# Changes to a nanobody against the MATH domain of rat ubiquitin carboxyl-terminal hydrolase 7

Target sequence: EATFQFTVERFSRLSESVLSPPCFVRNLPWKIMVMPRFYPDRPHQKSVGFFLQCNAESDSTSWSCHAQAVLKIINYRDDDKSFSRRISHLFFHKENDWGFSNFMAWSEVTDPEKGFIDDDKVTFEVFV

Starting nanobody, numbered sequentially along the chain: QVQLVESGGGLVQAGDSLRLSCAASGRTFDTGTMGWFRQALGKEREFVAVIRLGTGITYYTDSVKGRFTISRDNAKNTVYLQMNSLKPEDTAVYYCARDKYSGHDPGDPGDFMDYWGQGTQVTVSS

Folding the sequences together gives this model.
């Protein structure tokens, strides 16, 4: 079990996926992966994509890990208002990531009155 | 870059069957997800069926379960949608879509996709 965080800076300008540094758990590297998601015909329904990635840089085809995790976006004003979702997935080389394309609405995370963003930074956390 | 070309749409009568094909160009076809969405006139695009390319596991929207089957042919980089017992409510433009991420929790599979085809019209008359 481990908890690790990744703070994405200049969050309002994020246009590509970003990966955290690895956190090693059970001798496997785990990373937080964050990106904007939207349909081309519905740009006002933009979402935060939030995925857990495991061992993606390895060429090995012989590893696997079943993991349960809690993915959370931190509310810096009130941790009771942090938003989390749970996953359970068998990670292996053909399915090395799992998460949510629609973790939270982009407009909610970037609303300065909601407590998720400060100085254009948003902190993501995984308990795995 | 992935390009997706749908085929197989057309005009059929209620109760008929139709098979859609989606050929994907230039990509490894054993990771990520691929699937079908549809958009009826005046409505938002909706999820129909998705397949996880790494495992072959499939998901369907409730209104098509038991009638539609998604399948794949990795050698041809092609995904199929077999549509049986068609109803007028199935009338829509059907879009093939591909996402590079492995999957989503069962409650929201295929909600967003990286690449979209141009669409193929399916019209079911009563």
């Amino acid at each position: 079990e481990a908890t690790f965080q990744f703070t994405v800076e200049r969050f309002s300008r994020l246009s590509e996926s970003v990966l955290s540094p690895p956190c090693f758990v059970r001798n496997l590297p785990w990373k937080i992966m964050v990106m904007p998601r939207f349909y081309p015909d519905r740009p006002h329904q933009k979402s935060v994509g939030f995925f857990l990635q495991c061992n993606a840089e390895s060429d090995s085809t012989s590893w696997s890990c079943h993991a349960q995790a809690v993915l959370k976006i931190i509310n810096y004003r009130d941790d009771d208002k942090s938003f989390s979702r749970r996953i359970s997935h068998l990670f292996f080389h053909k399915e090395n990531d799992w998460g949510f394309s629609n973790f939270m609405a982009w407009s909610e995370v970037t609303d300065p009155e909601k407590g998720f963003i400060d100085d254009d930074k948003v902190t993501f956390e995984v308990f795995v | 870059q992935v390009q997706l070309v749908e085929s197989g749409g057309g005009l059929v009568q209620a109760g008929d069957s139709l098979r859609l094909s989606c050929a994907a160009s230039g990509r490894t076809f054993d990771t990520g997800t691929m699937g079908w969405f549809r958009q009826a006139l005046g409505k938002e695009r909706e999820f129909v069926a998705v397949i996880r390319l790494g495992t072959g596991i499939t998901y369907y929207t409730d209104s098509v379960k038991g009638r539609f089957t998604i399948s794949r042919d990795n050698a041809k980089n092609t995904v199929y949608l077999q549509m049986n017992s068609l109803k007028p409510e199935d009338t829509a433009v059907y879009y093939c879509a591909r996402d590079k991420y492995s999957g989503h929790d069962p409650g929201d599979p295929g909600d967003f996709m990286d690449y979209w085809g141009q669409g193929t019209q399916v019209t079911v008359s009563s």

All structures and binding outcomes described here are computed predictions, and none comes from an experiment.

## Arginine 52 to lysine, glycine 54 to serine and threonine 55 to leucine

In the binder's CDR2 loop, Arg52 forms a salt bridge with target Glu95 and rests against Trp98. Binder Gly54 grazes target Phe92, Lys94 and Glu95, while binder Thr55 contacts Phe92 and hydrogen-bonds to Glu95. The mutant is far inferior to the starting design by the score. No reliable complex is predicted, and the three effects cannot be separated.

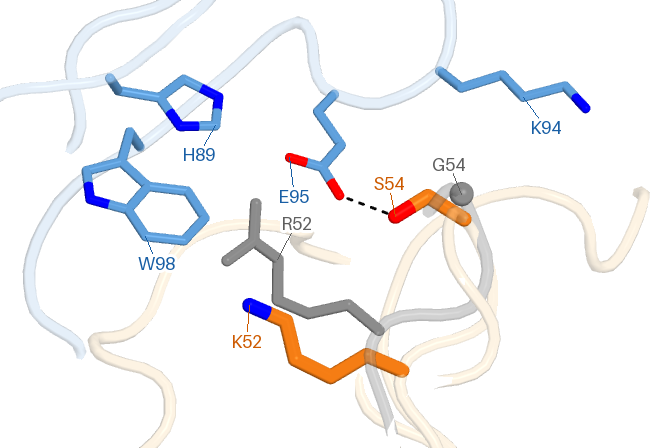
Glycine 54 to serine and arginine 52 to lysine (old side chains gray, new orange) near target Lys94, Glu95 and Trp98 (blue). Dashes in these pictures mark polar contacts in a single prediction; the discussion ignores those that don't recur across predictions.

## Tyrosine 101 to valine

Tyr101, in the binder's CDR3 loop, lies against target Met33, Met35, Arg37, Phe51 and Asp97. By the score, valine is inferior. It reaches only Phe51, so the smaller side chain probably leaves useful surface uncovered.

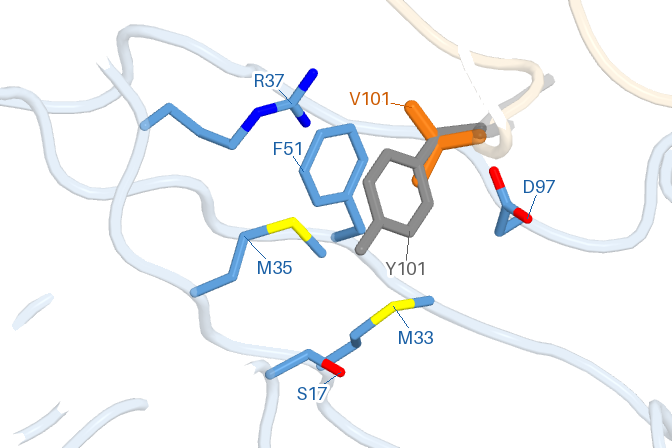
Tyrosine 101 to valine among target Met33, Met35, Arg37 and Phe51.

## Arginine 52 to leucine, aspartate 108 to isoleucine and phenylalanine 112 to tyrosine

Binder Arg52 pairs with target Glu95. In CDR3, Asp108 has no lasting contact, while Phe112 nestles among target Arg37, Phe38, Tyr39, Ser47, Ser101 and Asn102. This combination proves far inferior by the score, with no dependable placement. Leucine's inability to form the salt bridge is one possible cause.

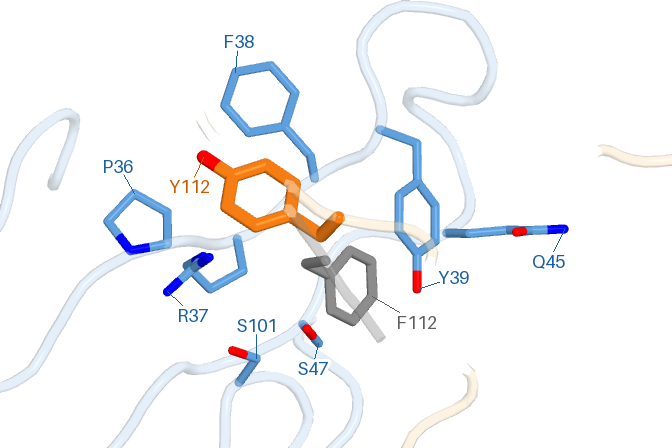
Phenylalanine 112 to tyrosine near target Arg37, Phe38 and Tyr39.

## Phenylalanine 112 to tyrosine

Binder Phe112, whose backbone also hydrogen-bonds to target Arg37, now changes alone. The score is about level, and the starting design stays. Tyrosine keeps most of the packing and bonds to the backbone of target Gln45, but loses the Arg37 bond. This tolerance points to the other two changes in the preceding mutant.

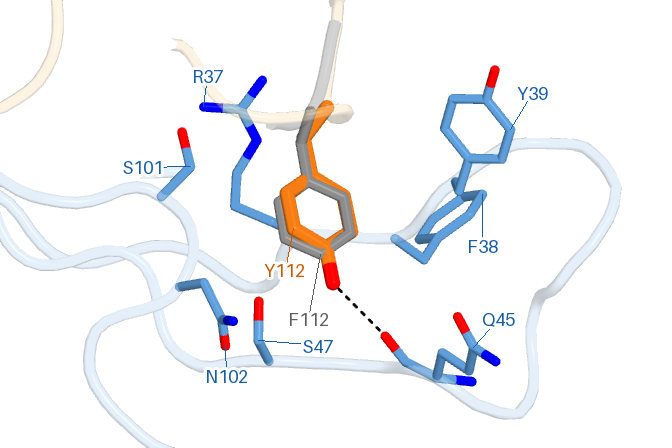
Phenylalanine 112 to tyrosine with target Arg37, Tyr39 and Gln45.

## Histidine 104 to proline and glycine 107 to asparagine

In CDR3, His104 skims the target from Trp98 to Ser101, and Gly107 makes no persistent contact. The mutant is comparable by the score and is not kept. Pro104 only brushes Trp98, Asn107 finds no steady partner, and binder Asp114 loses its salt bridge to target Arg37, which may therefore be dispensable.

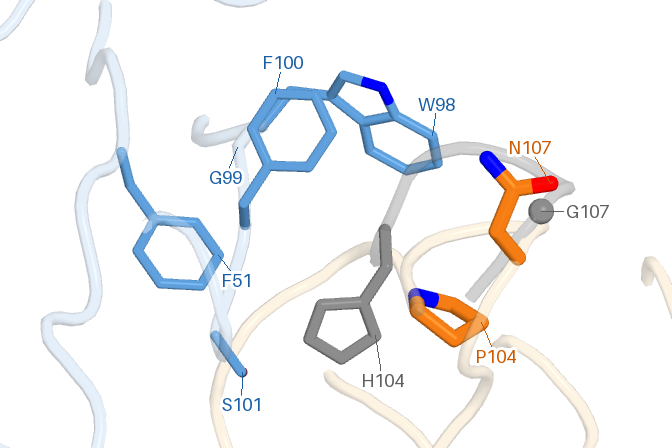
Histidine 104 to proline and glycine 107 to asparagine near target Trp98 and Phe100.

## Arginine 52 to aspartate, tyrosine 101 to tryptophan and serine 102 to methionine

Binder Arg52 pairs with target Glu95, binder Tyr101 covers the patch around target Phe51, and CDR3 Ser102 hydrogen-bonds to target Asp97. Replacing all three gives a far inferior score and no trustworthy complex. Aspartate may repel Glu95, and methionine lacks serine's hydroxyl, but neither effect is isolated.

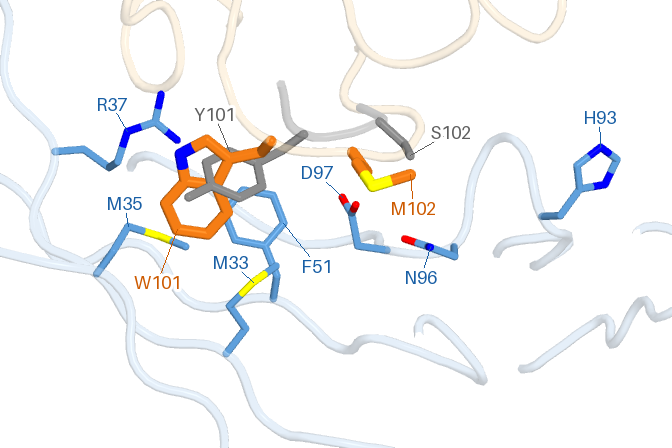
Tyrosine 101 to tryptophan and serine 102 to methionine, overlaid on the earlier pose, near target Phe51 and Asp97.

## Tyrosine 101 to valine, aspartate 108 to asparagine and aspartate 114 to glutamate

Within CDR3, Tyr101 covers the target's Phe51 patch, Asp108 lacks a stable partner, and Asp114 pairs with target Arg37. Superior by the score, this mutant becomes the best design so far, and all three changes carry forward.

Val101 contacts target Phe51 and Asp97, while Asn108 and Glu114 merely graze target Asn102 and Arg37, respectively. Binder Lys100 gains a hydrogen bond to target Ser17. Since valine alone is inferior, the accompanying changes appear to matter, though their faint contacts do not explain how.

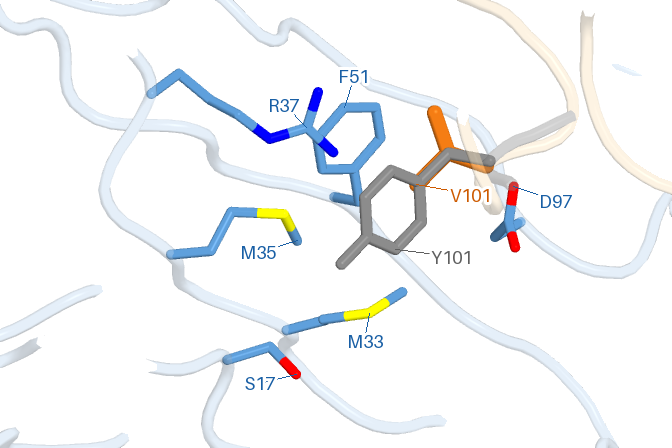
Tyrosine 101 to valine with target Ser17, Phe51 and Asp97.

## Glycine 54 to tyrosine, serine 102 to phenylalanine and aspartate 111 to methionine

Binder Gly54 lightly meets the target's Glu95 loop, while Ser102 and Asp111 in CDR3 hydrogen-bond to target Asp97 and Asn102, respectively. Against the best design so far, the mutant is far inferior by the score. Its placement is uncertain, with crowding and lost hydrogen bonds both plausible causes.

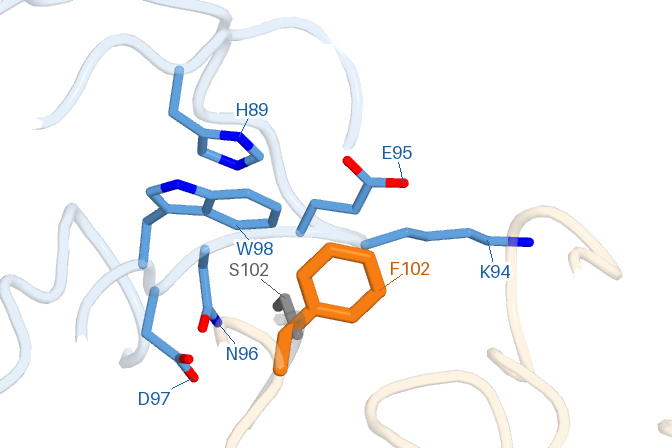
Serine 102 to phenylalanine near target Glu95, Asp97 and Trp98.

## Arginine 52 to glutamine and histidine 104 to tryptophan

Binder Arg52 engages target Glu95 and Trp98, and binder His104 now leans on target Phe100. The score marks this mutant as far inferior. Gln52 retains Trp98 but forms no salt bridge, and Trp104 gives up the Phe100 packing for a faint touch on Trp98. Either loss could contribute.

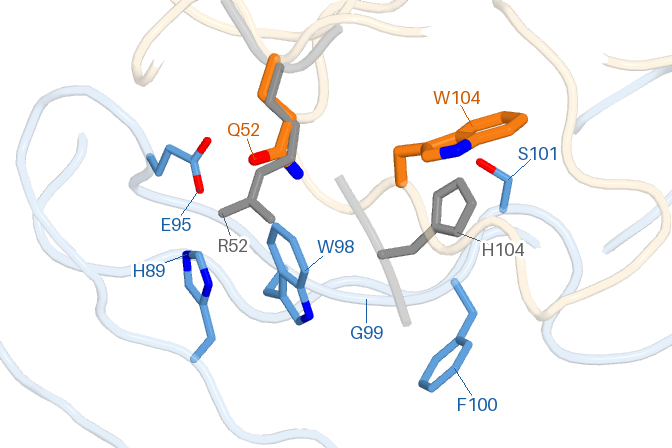
Arginine 52 to glutamine and histidine 104 to tryptophan near target Glu95, Trp98 and Phe100.

## Glycine 103 to methionine and histidine 104 to serine

In CDR3, Gly103 only skims target Phe51 and Asp97 to Gly99, while His104 rests on target Phe100. The pair is superior by the score, and both changes join the best design so far.

Met103 lies against target Trp98, Ser104 makes a backbone-to-backbone hydrogen bond with target Ser101, and binder Ser102 gains a bond to the backbone of target Asp97. A flexible nonpolar side chain suits an aromatic ring, and a small neighbor may let the backbones approach, but neither change can be credited alone.

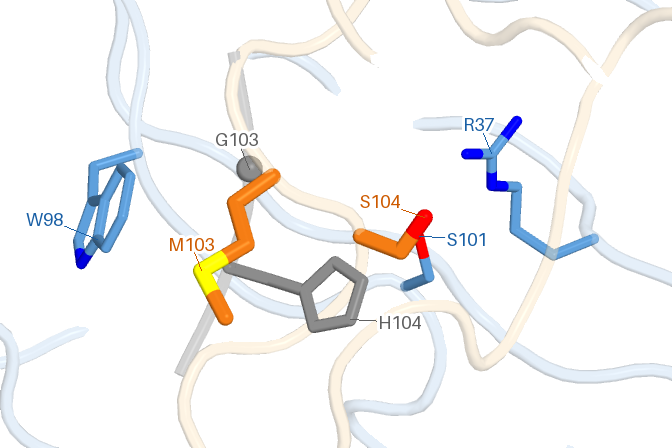
Glycine 103 to methionine and histidine 104 to serine near target Trp98 and Ser101, with the old binder overlaid on the new pose.

## Arginine 52 to tyrosine

Binder Arg52, the partner of target Glu95 and Trp98, is the only residue changed. Tyrosine is far inferior by the score and yields no reliable binding mode. A rigid, neutral ring probably cannot replace a long, positively charged side chain.

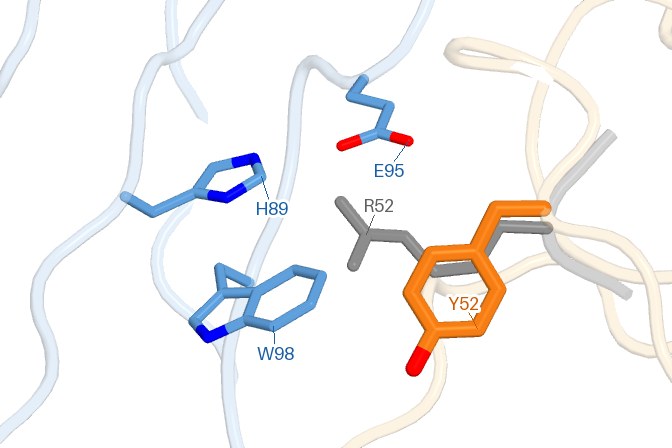
Arginine 52 to tyrosine near target His89, Glu95 and Trp98.

## Arginine 52 to histidine, lysine 100 to tyrosine and serine 102 to arginine

Binder Arg52 pairs with target Glu95. In CDR3, Lys100 contacts target Ser17 and Met35, and Ser102 bonds to target Asp97. The result is far inferior by the score. With no dependable structure, a lost salt bridge and crowding at binder position 102 remain conjectures.

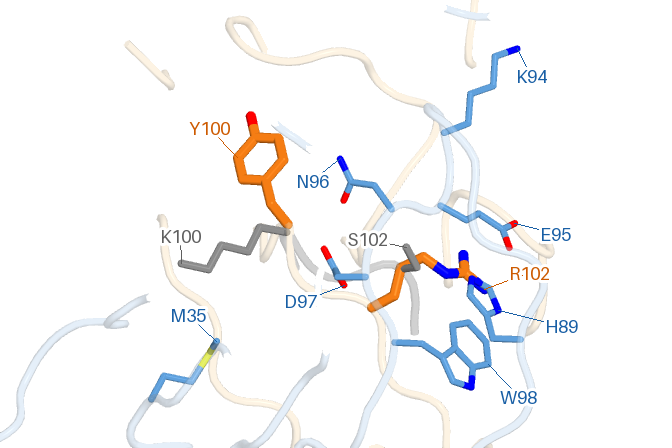
Lysine 100 to tyrosine and serine 102 to arginine near target Met35 and Asp97.

## Arginine 52 to threonine

A short polar residue replaces binder Arg52 beside target Glu95 and Trp98. By the score, this mutant is far inferior. Thr52 hydrogen-bonds to Glu95, but the salt bridge and Trp98 packing disappear. Binder Ser102 loses its Glu95 contact and one bond to target Asp97, and framework Glu44 loses its packing against target Arg42. A hydrogen bond apparently cannot substitute for arginine's charge and reach.

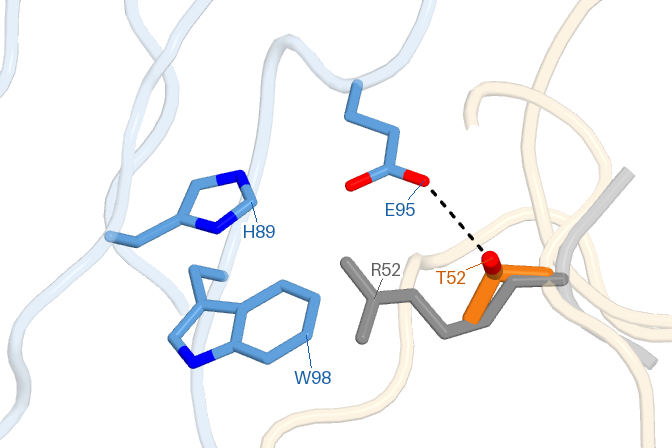
Arginine 52 to threonine near target Glu95 and Trp98.

## Glycine 54 to leucine

Binder Gly54 sits just within reach of target Phe92, Lys94 and Glu95. Leucine makes the design far inferior by the score, leaving no convincing complex. There may be no room for its side chain, or CDR2 may need a backbone shape that favors glycine.

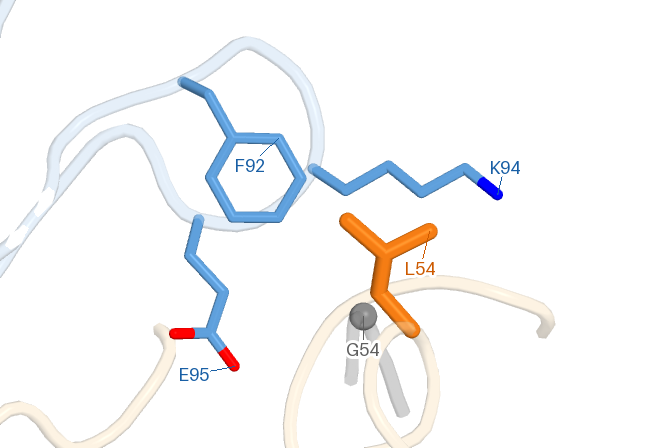
Glycine 54 to leucine, overlaid on the earlier pose, near target Phe92, Lys94 and Glu95.

## Threonine 55 to leucine, aspartate 99 to tyrosine and serine 102 to aspartate

Binder Thr55 and Ser102 hydrogen-bond to target Glu95 and Asp97, respectively, and CDR3 Asp99 forms a salt bridge with target Arg37. The mutant scores as far inferior and cannot be placed reliably. Lost polar partners may contribute, as may a new negative charge beside Glu95 and Asp97.

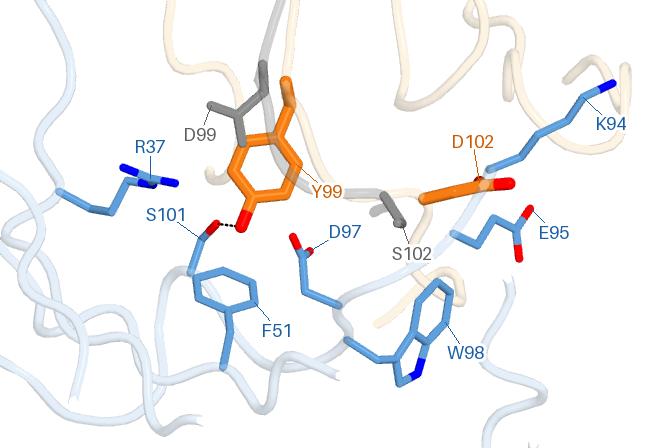
Aspartate 99 to tyrosine and serine 102 to aspartate near target Arg37, Glu95 and Asp97.

## Glycine 107 to isoleucine

Gly107 in CDR3 has no sustained contact with the target. Isoleucine is superior by the score and is kept. It settles against target Phe100, while binder Asp105 gains hydrogen bonds to the backbone of target Ser101 and Asn102, and the backbone of binder Phe112 bonds to target Tyr39. A nonpolar side chain probably suits the Phe100 ring, which the polar asparagine tried earlier does not engage.

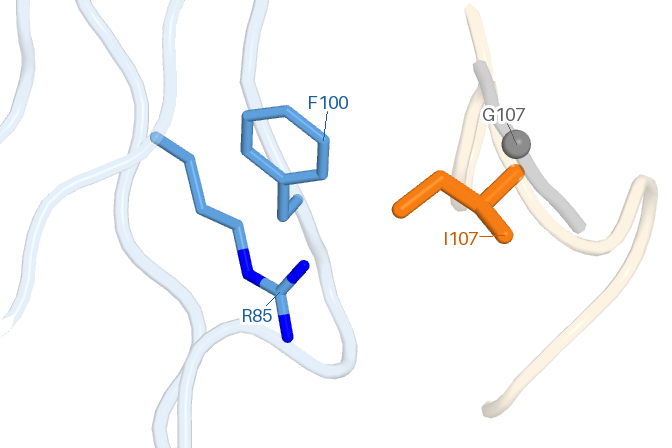
Glycine 107 to isoleucine near target Arg85 and Phe100.

## The final design and what the predictions favor

The best design overall carries tyrosine 101 to valine, glycine 103 to methionine, histidine 104 to serine, glycine 107 to isoleucine, aspartate 108 to asparagine and aspartate 114 to glutamate, all in CDR3. It is far superior to the start by the score, and its interface is predicted with confidence.

Final sequence: QVQLVESGGGLVQAGDSLRLSCAASGRTFDTGTMGWFRQALGKEREFVAVIRLGTGITYYTDSVKGRFTISRDNAKNTVYLQMNSLKPEDTAVYYCARDKVSMSDPINPGDFMEYWGQGTQVTVSS

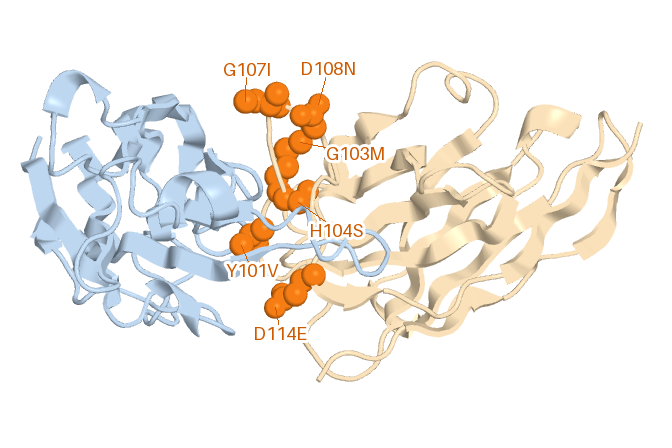
The final complex, with the target pale blue, the binder pale orange and the changed side chains as orange spheres.

The predictions favor keeping binder Arg52, whose charge and length serve target Glu95 and Trp98, and glycine at binder position 54. They also favor nonpolar side chains over the target's aromatic residues: isoleucine at binder position 107 against Phe100, and methionine at 103, tested only with serine at 104, against Trp98. Either phenylalanine or tyrosine suits binder position 112, whereas valine at 101 is favored only alongside the changes at 108 and 114.

The modelled interface also uses the small hydroxyl-bearing binder residues Thr55 and Ser102 against target Glu95 and Asp97, and the acidic binder Asp99 against target Arg37, although none of these is changed alone. The predictions disfavor replacing Arg52, adding bulk at binder position 54 and, less certainly, placing large or charged side chains at binder position 102.